The target was a PadR family transcriptional regulator from Morganellaceae, or possibly one domain of it. The site was largely helical, combining a stretch of hydrophobic side chains with flanking charged residues and a few loops. The starting binder was a 64-residue minibinder made of two helices.

Target sequence: MANEQQLEPCLCNGKSVSRMFNPKQLRIYILHLLTGGINYGYELIKKIAEETAGFYCPSPGVIYPTLTLLEELGFISAGKDNGKGRKCYVITPEGRCFLLLKAEILAEVQLKLKYAQELKAGNQFANEIECAVDKFKSLLRHQIVIQQLTKEETTRVVEIINRAVERIEQVNAVLVAEGKSNG

Starting binder: GAYEAVMLEYEALEALYEEVMAEVEARMGDGDEEMQRLYDYLEFFFENQLDQYEDEMKEILEAQ

In silico complex, binder last:
């Protein structure tokens, strides 16, 4: 029986159901984080990356316009940090009320965070895979800025990554078989 | 320009994603639950990386 989700047409353009947060979810999540003692945009960026287990690392270009919108809506207020000059954000009573009204959306966010954390924890080679992809991206950026990759060069880099994944899987299979005998 | 550079990075990462997922799918025929977890992890990881490139491309267009 064919898995219809693996045959989804017209998704070659990147319309995935796996996006960590849509804009509505991100706004609600930011409000939630501000209730927990986070007051600065850079802290939000770090906390989001941490809680999504590294799957989503928002840029300042996403975070700061979102904070501006929340301030314009009256859900947060901004001031200056004494001695630093950075904007300090605090959730308002209206923002807390809005957060309560959107409890269903916050629950969706919390399920996605749990899913991300469980996926990361369930893969003992996640850090190695992420490091390899980061190196791939760095090599691409260098080649694009200085010189273009040929199709053959790109294929070889992809093959190197594929072989690393294959070897990690083979090592994991051996370790599971041997590790069960040792506990 | 900047948009074209991000687009090339996106396309290269998408090609890597397709190749990696094809390799994992080929091995899932044994029904290993660990292989399904690897598949799910990789799908979620790559999709979110690609989404961030899409956001970056959108930001570049809006700044024009």
């Amino acid at each position: 029986m064919a898995n219809e989700q693996q045959l989804e047409p017209c998704l070659c353009n990147g319309k995935s159901v796996s996006r960590m947060f849509n804009p509505k979810q991100l706004r609600i999540y930011i409000l939630h984080l501000l209730t927990g003692g986070i007051n600065y945009g850079y802290e939000l960026i770090k906390k989001i990356a941490e809680e999504t287990a590294g799957f989503y690392c928002p840029s300042p270009g996403v975070i700061y316009p979102t904070l501006t919108l929340l301030e314009e809506l009256g859900f947060i207020s901004a001031g200056k940090d004494n001695g630093k000059g950075r904007k300090c954000y605090v959730i308002t009573p209206e923002g807390r009320c809005f957060l309560l009204l959107k409890a269903e959306i916050l629950a969706e966010v919390q399920l996605k965070l749990k899913y991300a954390q469980e996926l990361k924890a369930g893969n003992q080679f996640a850090n190695e895979i992420e490091c390899a992809v980061d190196k791939f991206k760095s090599l691409l950026r260098h080649q694009i800025v200085i010189q273009q990759l040929t199709k053959e060069e790109t294929t070889r880099v992809v093959e190197i990554i594929n072989r690393a994944v294959e070897r990690i899987e083979q090592v994991n299979a051996v370790l599971v078989a041997e590790g069960k005998s040792n506990g | 320009g900047a948009y074209e550079a991000v687009m090339l990075e996106y396309e290269a990462l998408e090609a890597l994603y397709e190749e990696v997922m094809a390799e994992v799918e080929a091995r899932m025929g044994d029904g290993d639950e660990e292989m399904q977890r690897l598949y799910d992890y990789l799908e979620f990881f790559f999709e979110n990386q690609l989404d961030q490139y899409e956001d970056e491309m959108k930001e570049i267009l809006e700044a024009q």

All structures and binding effects described here were predicted by computation, and none was measured. A script chose the changes, applying each step to the running best.

The first step was Q49S, in the binder's second helix, where the glutamine had hydrogen bonded to the target's K137. The change was predicted to be helpful and became the running best. The serine only grazed K137, but on the first helix L13 now reached that lysine, and L16 traded the target's I161 for T154 and V157. The shorter side chain may have let the helices settle differently against the target.

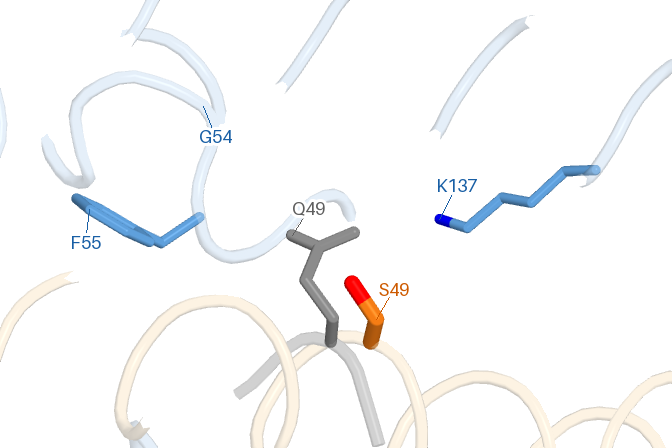
The binder's Q49S change beside the target's G54, F55 and K137, with the old side chain in gray, the new one in orange and target residues in blue. Dashes in these pictures mark polar contacts in a single prediction; the text follows the consensus of the predictions, so the two can differ.

Next came L13Q, replacing a first-helix leucine that lay against the target's F136 and K137. This was expected to hurt badly, and it was dropped. The glutamine made only glancing contact with the target's V133, F136 and K137, while the binder's L16 lost T154 and its Y41 lost a hydrogen bond to the backbone of A126. A polar amide was probably a poor substitute for leucine against a phenylalanine ring.

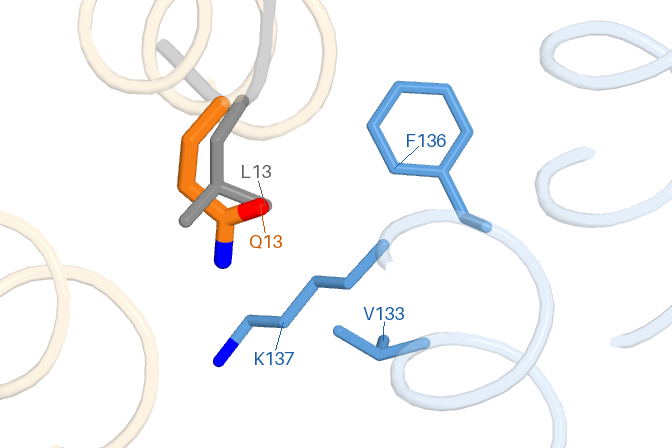
L13Q on the binder, with the target's V133, F136 and K137.

Step three combined L13Q with F45H and K58I. Besides the leucine's contacts with F136 and K137, this involved F45, which rested on the target's F55, E130 and V133, and K58, which had no consistent partner. The set was predicted to be very harmful and was discarded. No reliable binding arrangement emerged. Since L13Q had been so costly alone, it could have accounted for the result, leaving the other two changes untested in any useful sense.

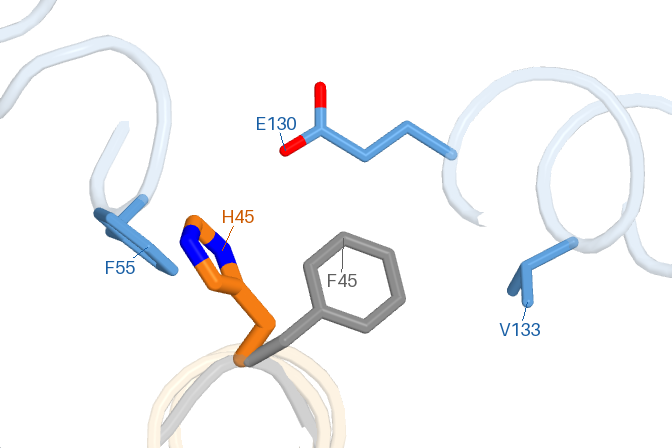
F45H overlaid on the earlier design's pose, near the target's F55, E130 and V133.

D40T and E56N followed, both in the second helix. D40 had brushed the target's Y115 and L119, and E56 had formed a salt bridge with its R141. The pair was expected to hurt greatly, so the running best stood. The binder could no longer be placed with confidence. Removing the charge opposite R141 was a plausible cause, though the threonine, which suits helices poorly, may have contributed.

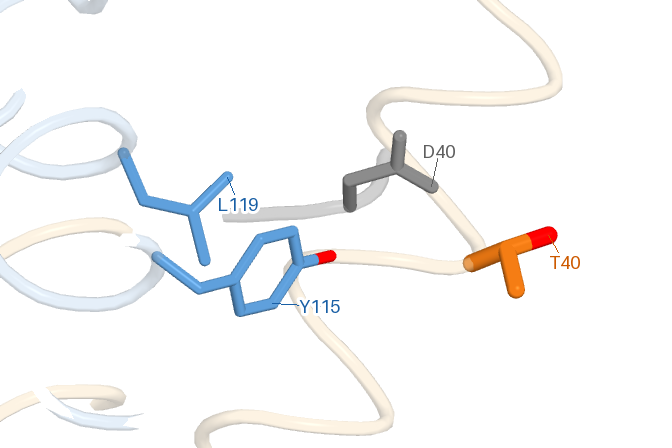
D40T overlaid on the earlier design's pose, near the target's Y115 and L119.

The fifth step made M35P, F44G and K58E. M35 had leaned on the target's V165 and I168, F44 had nestled among its M20, F55, Y115, A116 and L119, and K58 had no regular contact. The combination was predicted to be severely harmful and was set aside. The model offered no trustworthy complex. Proline and glycine both tend to destabilize helices, and glycine also removed a ring from a hydrophobic pocket, so there was more than one likely culprit.

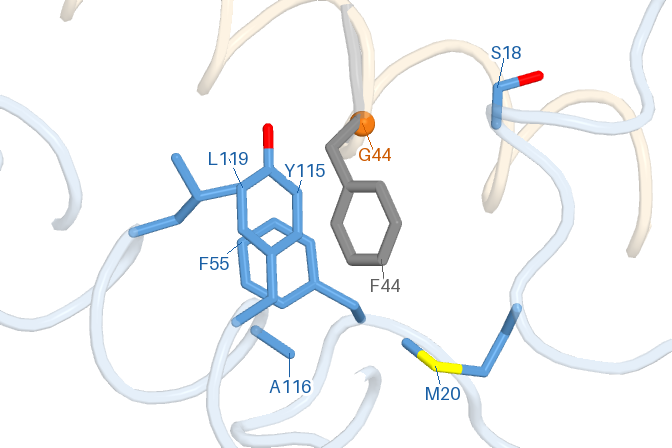
F44G overlaid on the earlier design's pose, among the target's S18, M20, F55, Y115, A116 and L119.

D55S then changed a second-helix aspartate that sat against the target's V62. It was predicted to be harmful and was not kept. The serine hardly reached V62, although the binder's D51 picked up contacts with the target's S18 and the backbone of R19. The smaller side chain probably covered this edge of the site less well, and it also removed a negative charge from the neighborhood of R19.

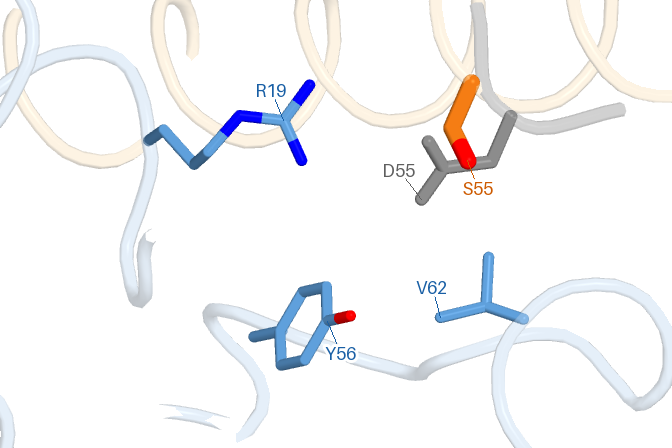
D55S on the binder, with the target's R19, Y56 and V62.

Step seven brought D32Y, M35V and F45N. D32, in the loop between the binder's helices, had hydrogen bonded to the target's N172, while M35 lay on V165 and I168, and F45 on F55, E130 and V133. Together they were expected to hurt a great deal, and they were rejected. The binder's position became uncertain. A polar asparagine facing F55 and V133 seemed a poor match, but the altered loop or the shorter, branched valine could also have been responsible.

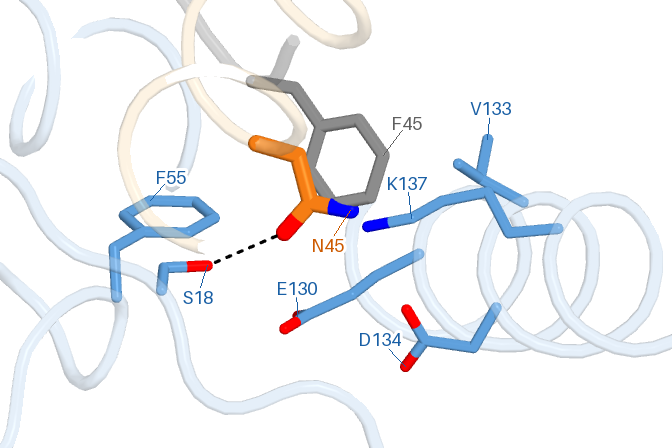
F45N on the binder, with the target's S18, F55, E130, V133, D134 and K137.

L8F, E9L and E56D were tried next. On the first helix, L8 had touched the target's I144, and E9 had lain against L140 and R141. Both E9 and E56 formed salt bridges with that arginine. The prediction was that this set would be very harmful, and the running best was retained. There was no dependable pose to inspect. With one of its acidic partners removed and the other shortened, R141 may have been left poorly paired, though the bulkier residue at position 8 could not be excluded.

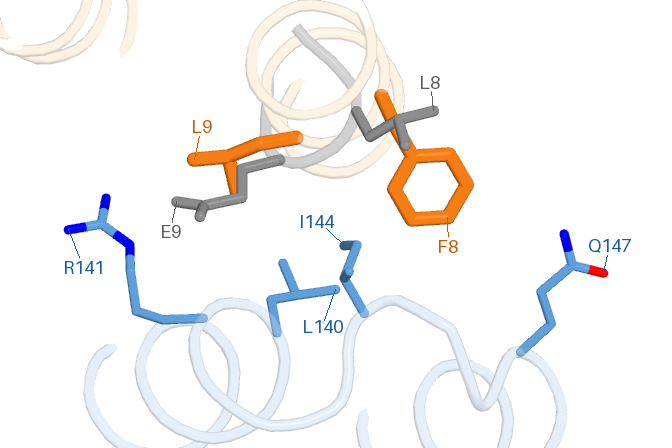
E9L and L8F overlaid on the earlier design's pose, near the target's L140, R141, I144 and Q147.

The ninth step paired F45L with Q52E. F45 had contacted the target's F55, E130 and V133, while Q52 had rested on its Y56 and hydrogen bonded to the backbone of F55 and C57. The pair was expected to help and became the running best. L45 kept F55 and E130, and E52 kept Y56 and the bond to C57, while the binder's L13 slipped off K137. The contacts did not explain the gain or assign it to either change. They did suggest that position 45 could do without an aromatic ring when it stayed hydrophobic.

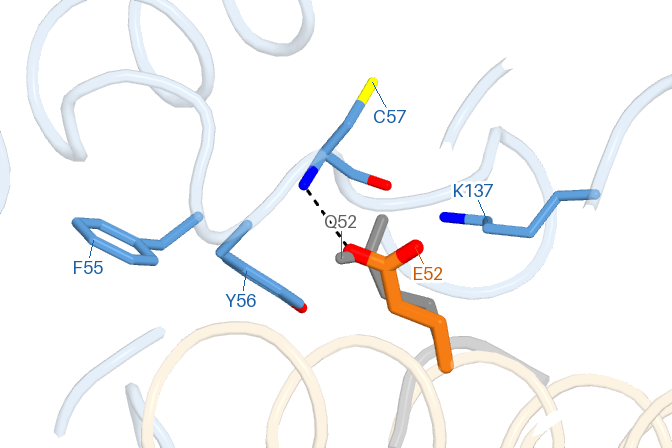
Q52E on the binder, with the target's F55, Y56, C57 and K137.

Then came E18N, R37K and E59A. The binder's E18 had no lasting contact, its R37 skimmed the target's L119 and G122, and its E59 hydrogen bonded to the target's S59 and lay against G61. These changes were predicted to be helpful, and all three were carried forward. N18 stayed clear of the target, K37 grazed G122, and A59 grazed G61 and V62. Elsewhere, the binder's E52 gained a salt bridge to K137 and its D55 a hydrogen bond to Y56, while D55 left V62 and E54 lost a salt bridge to R19. Any benefit may have come indirectly, through these rearranged polar contacts.

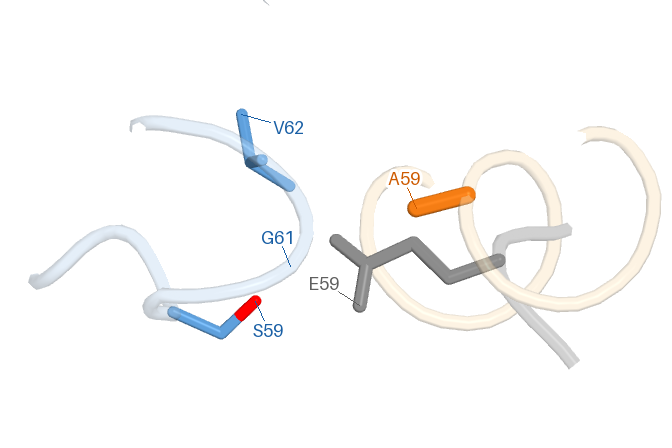
E59A on the binder, with the target's S59, G61 and V62.

Step eleven was M7E with D51A. M7 had no steady partner, whereas D51 both lay against the target's R19 and formed a salt bridge with it. The pair was predicted to be harmless but no real advance, so the running best did not change. A51 still touched R19, and the binder's E54 regained its salt bridge to that arginine, perhaps making up for the missing aspartate. The new bonds from E52 to K137 and from D55 to Y56 disappeared.

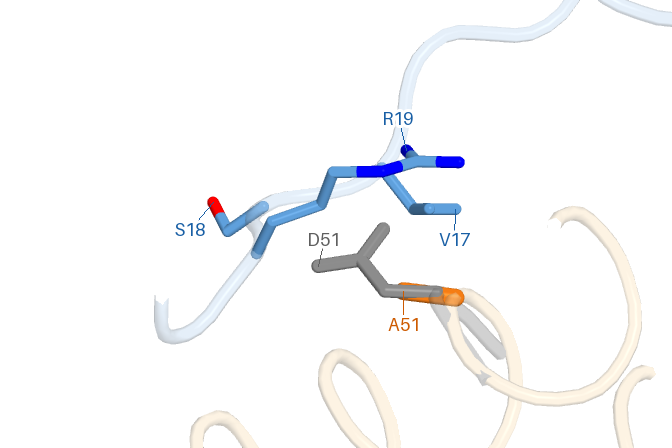
D51A on the binder, with the target's V17, S18 and R19.

E23R, F46L and E56Y came next. E23 had rested on the target's V158, F46 had only just reached V133, and E56 was paired with R141. This combination was expected to hurt severely and was abandoned. No convincing complex was modelled. Every step that had altered E56 had now fared badly, which pointed to its salt bridge, but each had included other changes, here a charge reversal at position 23 among them.

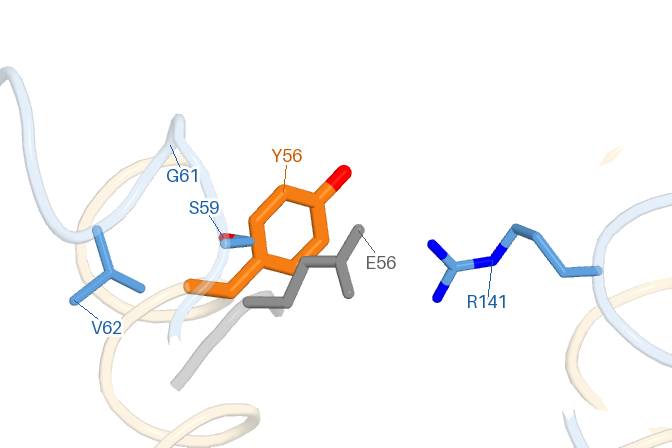
E56Y overlaid on the earlier design's pose, near the target's S59, G61, V62 and R141.

Step thirteen made M35E, L38F and F44L along the second helix. M35 had covered the target's V165 and I168, L38 had also met I168, and F44 was surrounded by V17, M20, F55, Y115, A116 and L119. The trio was predicted to be highly harmful and went no further. The binder found no well-defined placement. A charge against a hydrophobic patch, a bulkier neighbor and a less completely filled pocket were all possible reasons.

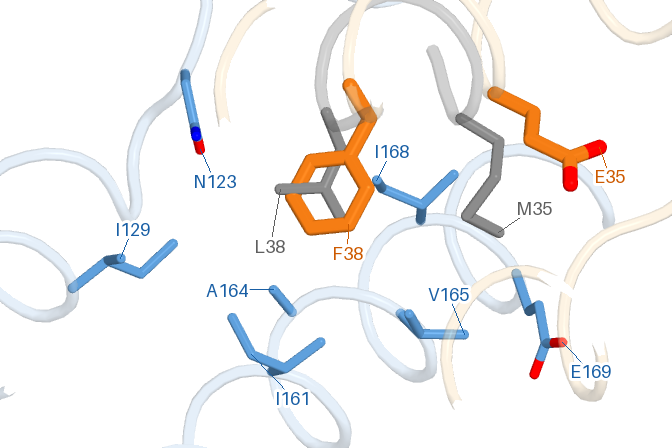
L38F and M35E overlaid on the earlier design's pose, near the target's N123, I129, I161, A164, V165, I168 and E169.

A12V enlarged a first-helix alanine that sat against the target's L140. It was expected to hurt considerably, and the alanine stayed. The valine reached F136 as well as L140, but the whole binder shifted. Its L8 and E9 gained the target's I144 and L45 gained V133, while L16 lost T154 and V157, and V20 lost I161. There was probably too little room for a branched side chain, so local contact came at the expense of the fit farther along the helix.

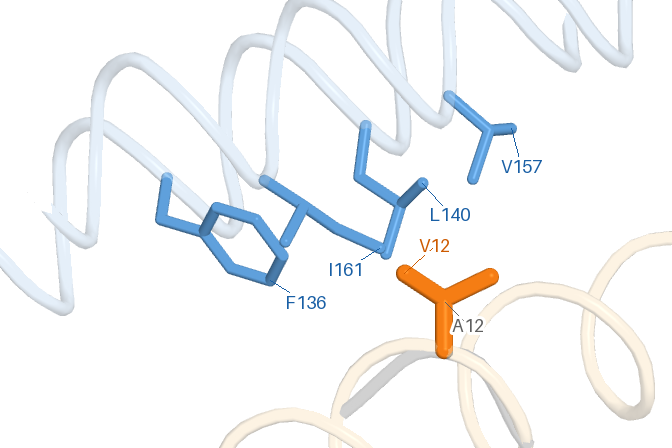
A12V with the old binder overlaid on the new pose, near the target's F136, L140, V157 and I161.

The fifteenth step combined Y17K, D51A and K58E. Neither Y17 nor K58 had a persistent target contact, and D51 lay against R19 in a salt bridge. The set was predicted to be helpful and became the running best. K17 and E58 remained away from the target, and A51 still touched R19. The binder's L45 gained V133 and its S49 gained K137, while Y41 lost a hydrogen bond to E130. Since D51A had brought no gain alongside M7E, the other two changes may have mattered, but the contacts gave no clear explanation.

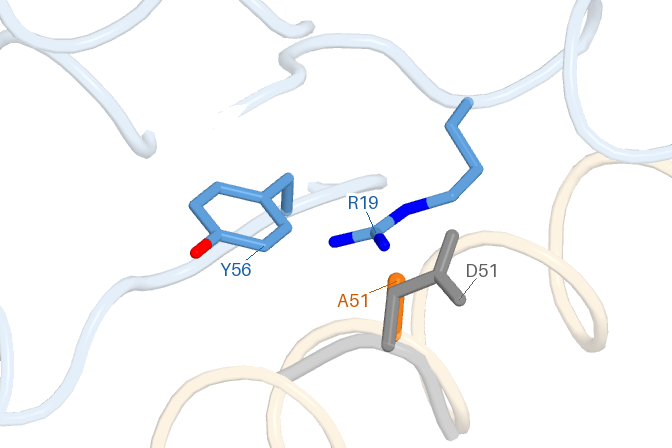
D51A on the binder, with the target's R19 and Y56.

Y39W replaced a second-helix tyrosine that had no regular contact with the target. It was predicted to be harmless, with no gain, and was not adopted. The tryptophan found no partner either, and the only addition was a contact between the binder's E47 and the target's S18. A larger ring presumably had little to offer away from the interface.

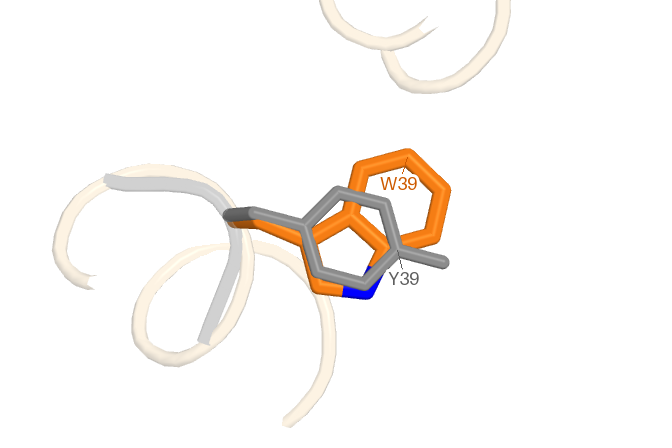
Y39W on the binder, with no target residue near enough to be drawn.

Step seventeen joined L16I with D55G. L16 had lain across the target's F136, T154 and V157, while D55 formed a salt bridge with R19, hydrogen bonded to Y56 and touched V62. The pair was expected to hurt and was not kept. I16 no longer reached V157, and G55 retained only a faint contact with V62. The binder's L38 gained A164 and V165 and its Y41 regained E130, but E23, L45 and S49 each lost contact. Trimming position 55 probably contributed, as D55S had suggested, though the isoleucine may have shared the blame.

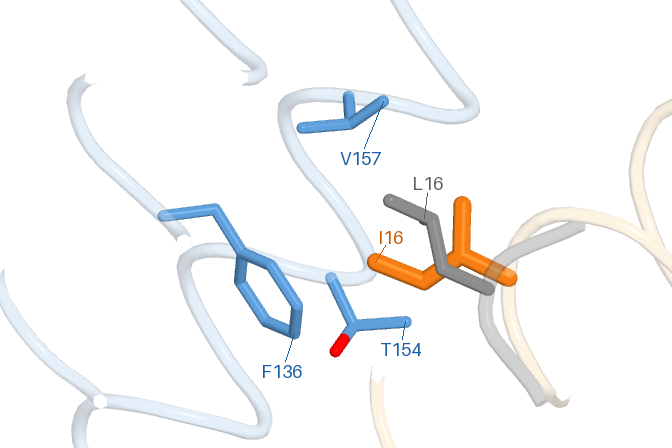
L16I on the binder, with the target's F136, T154 and V157.

The best design overall was therefore the one from step fifteen, carrying Y17K, E18N, R37K, F45L, Q49S, D51A, Q52E, K58E and E59A. It was predicted to be far better than the start, with a confidently modelled interface.

Final binder: GAYEAVMLEYEALEALKNEVMAEVEARMGDGDEEMQKLYDYLEFLFENSLAEYEDEMEAILEAQ

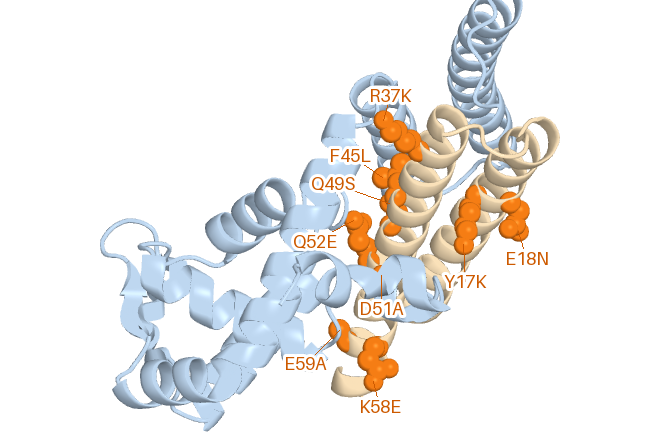
The whole final complex, with the target in pale blue, the binder in pale orange and the side chains that differ from the start as orange spheres.

Against this target, the predictions favored two helices presenting a closely fitted hydrophobic face. On the first, that meant a small alanine at binder position 12 against the target's L140, leucine at 13 against F136, and leucine at 16 across F136, T154 and V157. On the second, the best design kept M35 and L38 against the target's V165 and I168, Y41 between F55 and I129, F44 in the pocket formed by M20, F55, Y115, A116 and L119, and leucine at 45 against F55 and V133.

Around that core, the predictions favored acidic side chains facing the target's basic ones: binder E9 and E56 at R141, E52 at K137, and E54 and D55 at R19. Serine was preferred to glutamine at 49, and alanine was acceptable at 51 and 59. The clearest things to avoid, each seen in a single change, were extra bulk at 12, a polar residue at 13 and a trimmed side chain at 55. The predictions also argued against replacing M35, F44 or E56, or putting a polar residue at 45, although that evidence came only from combined changes.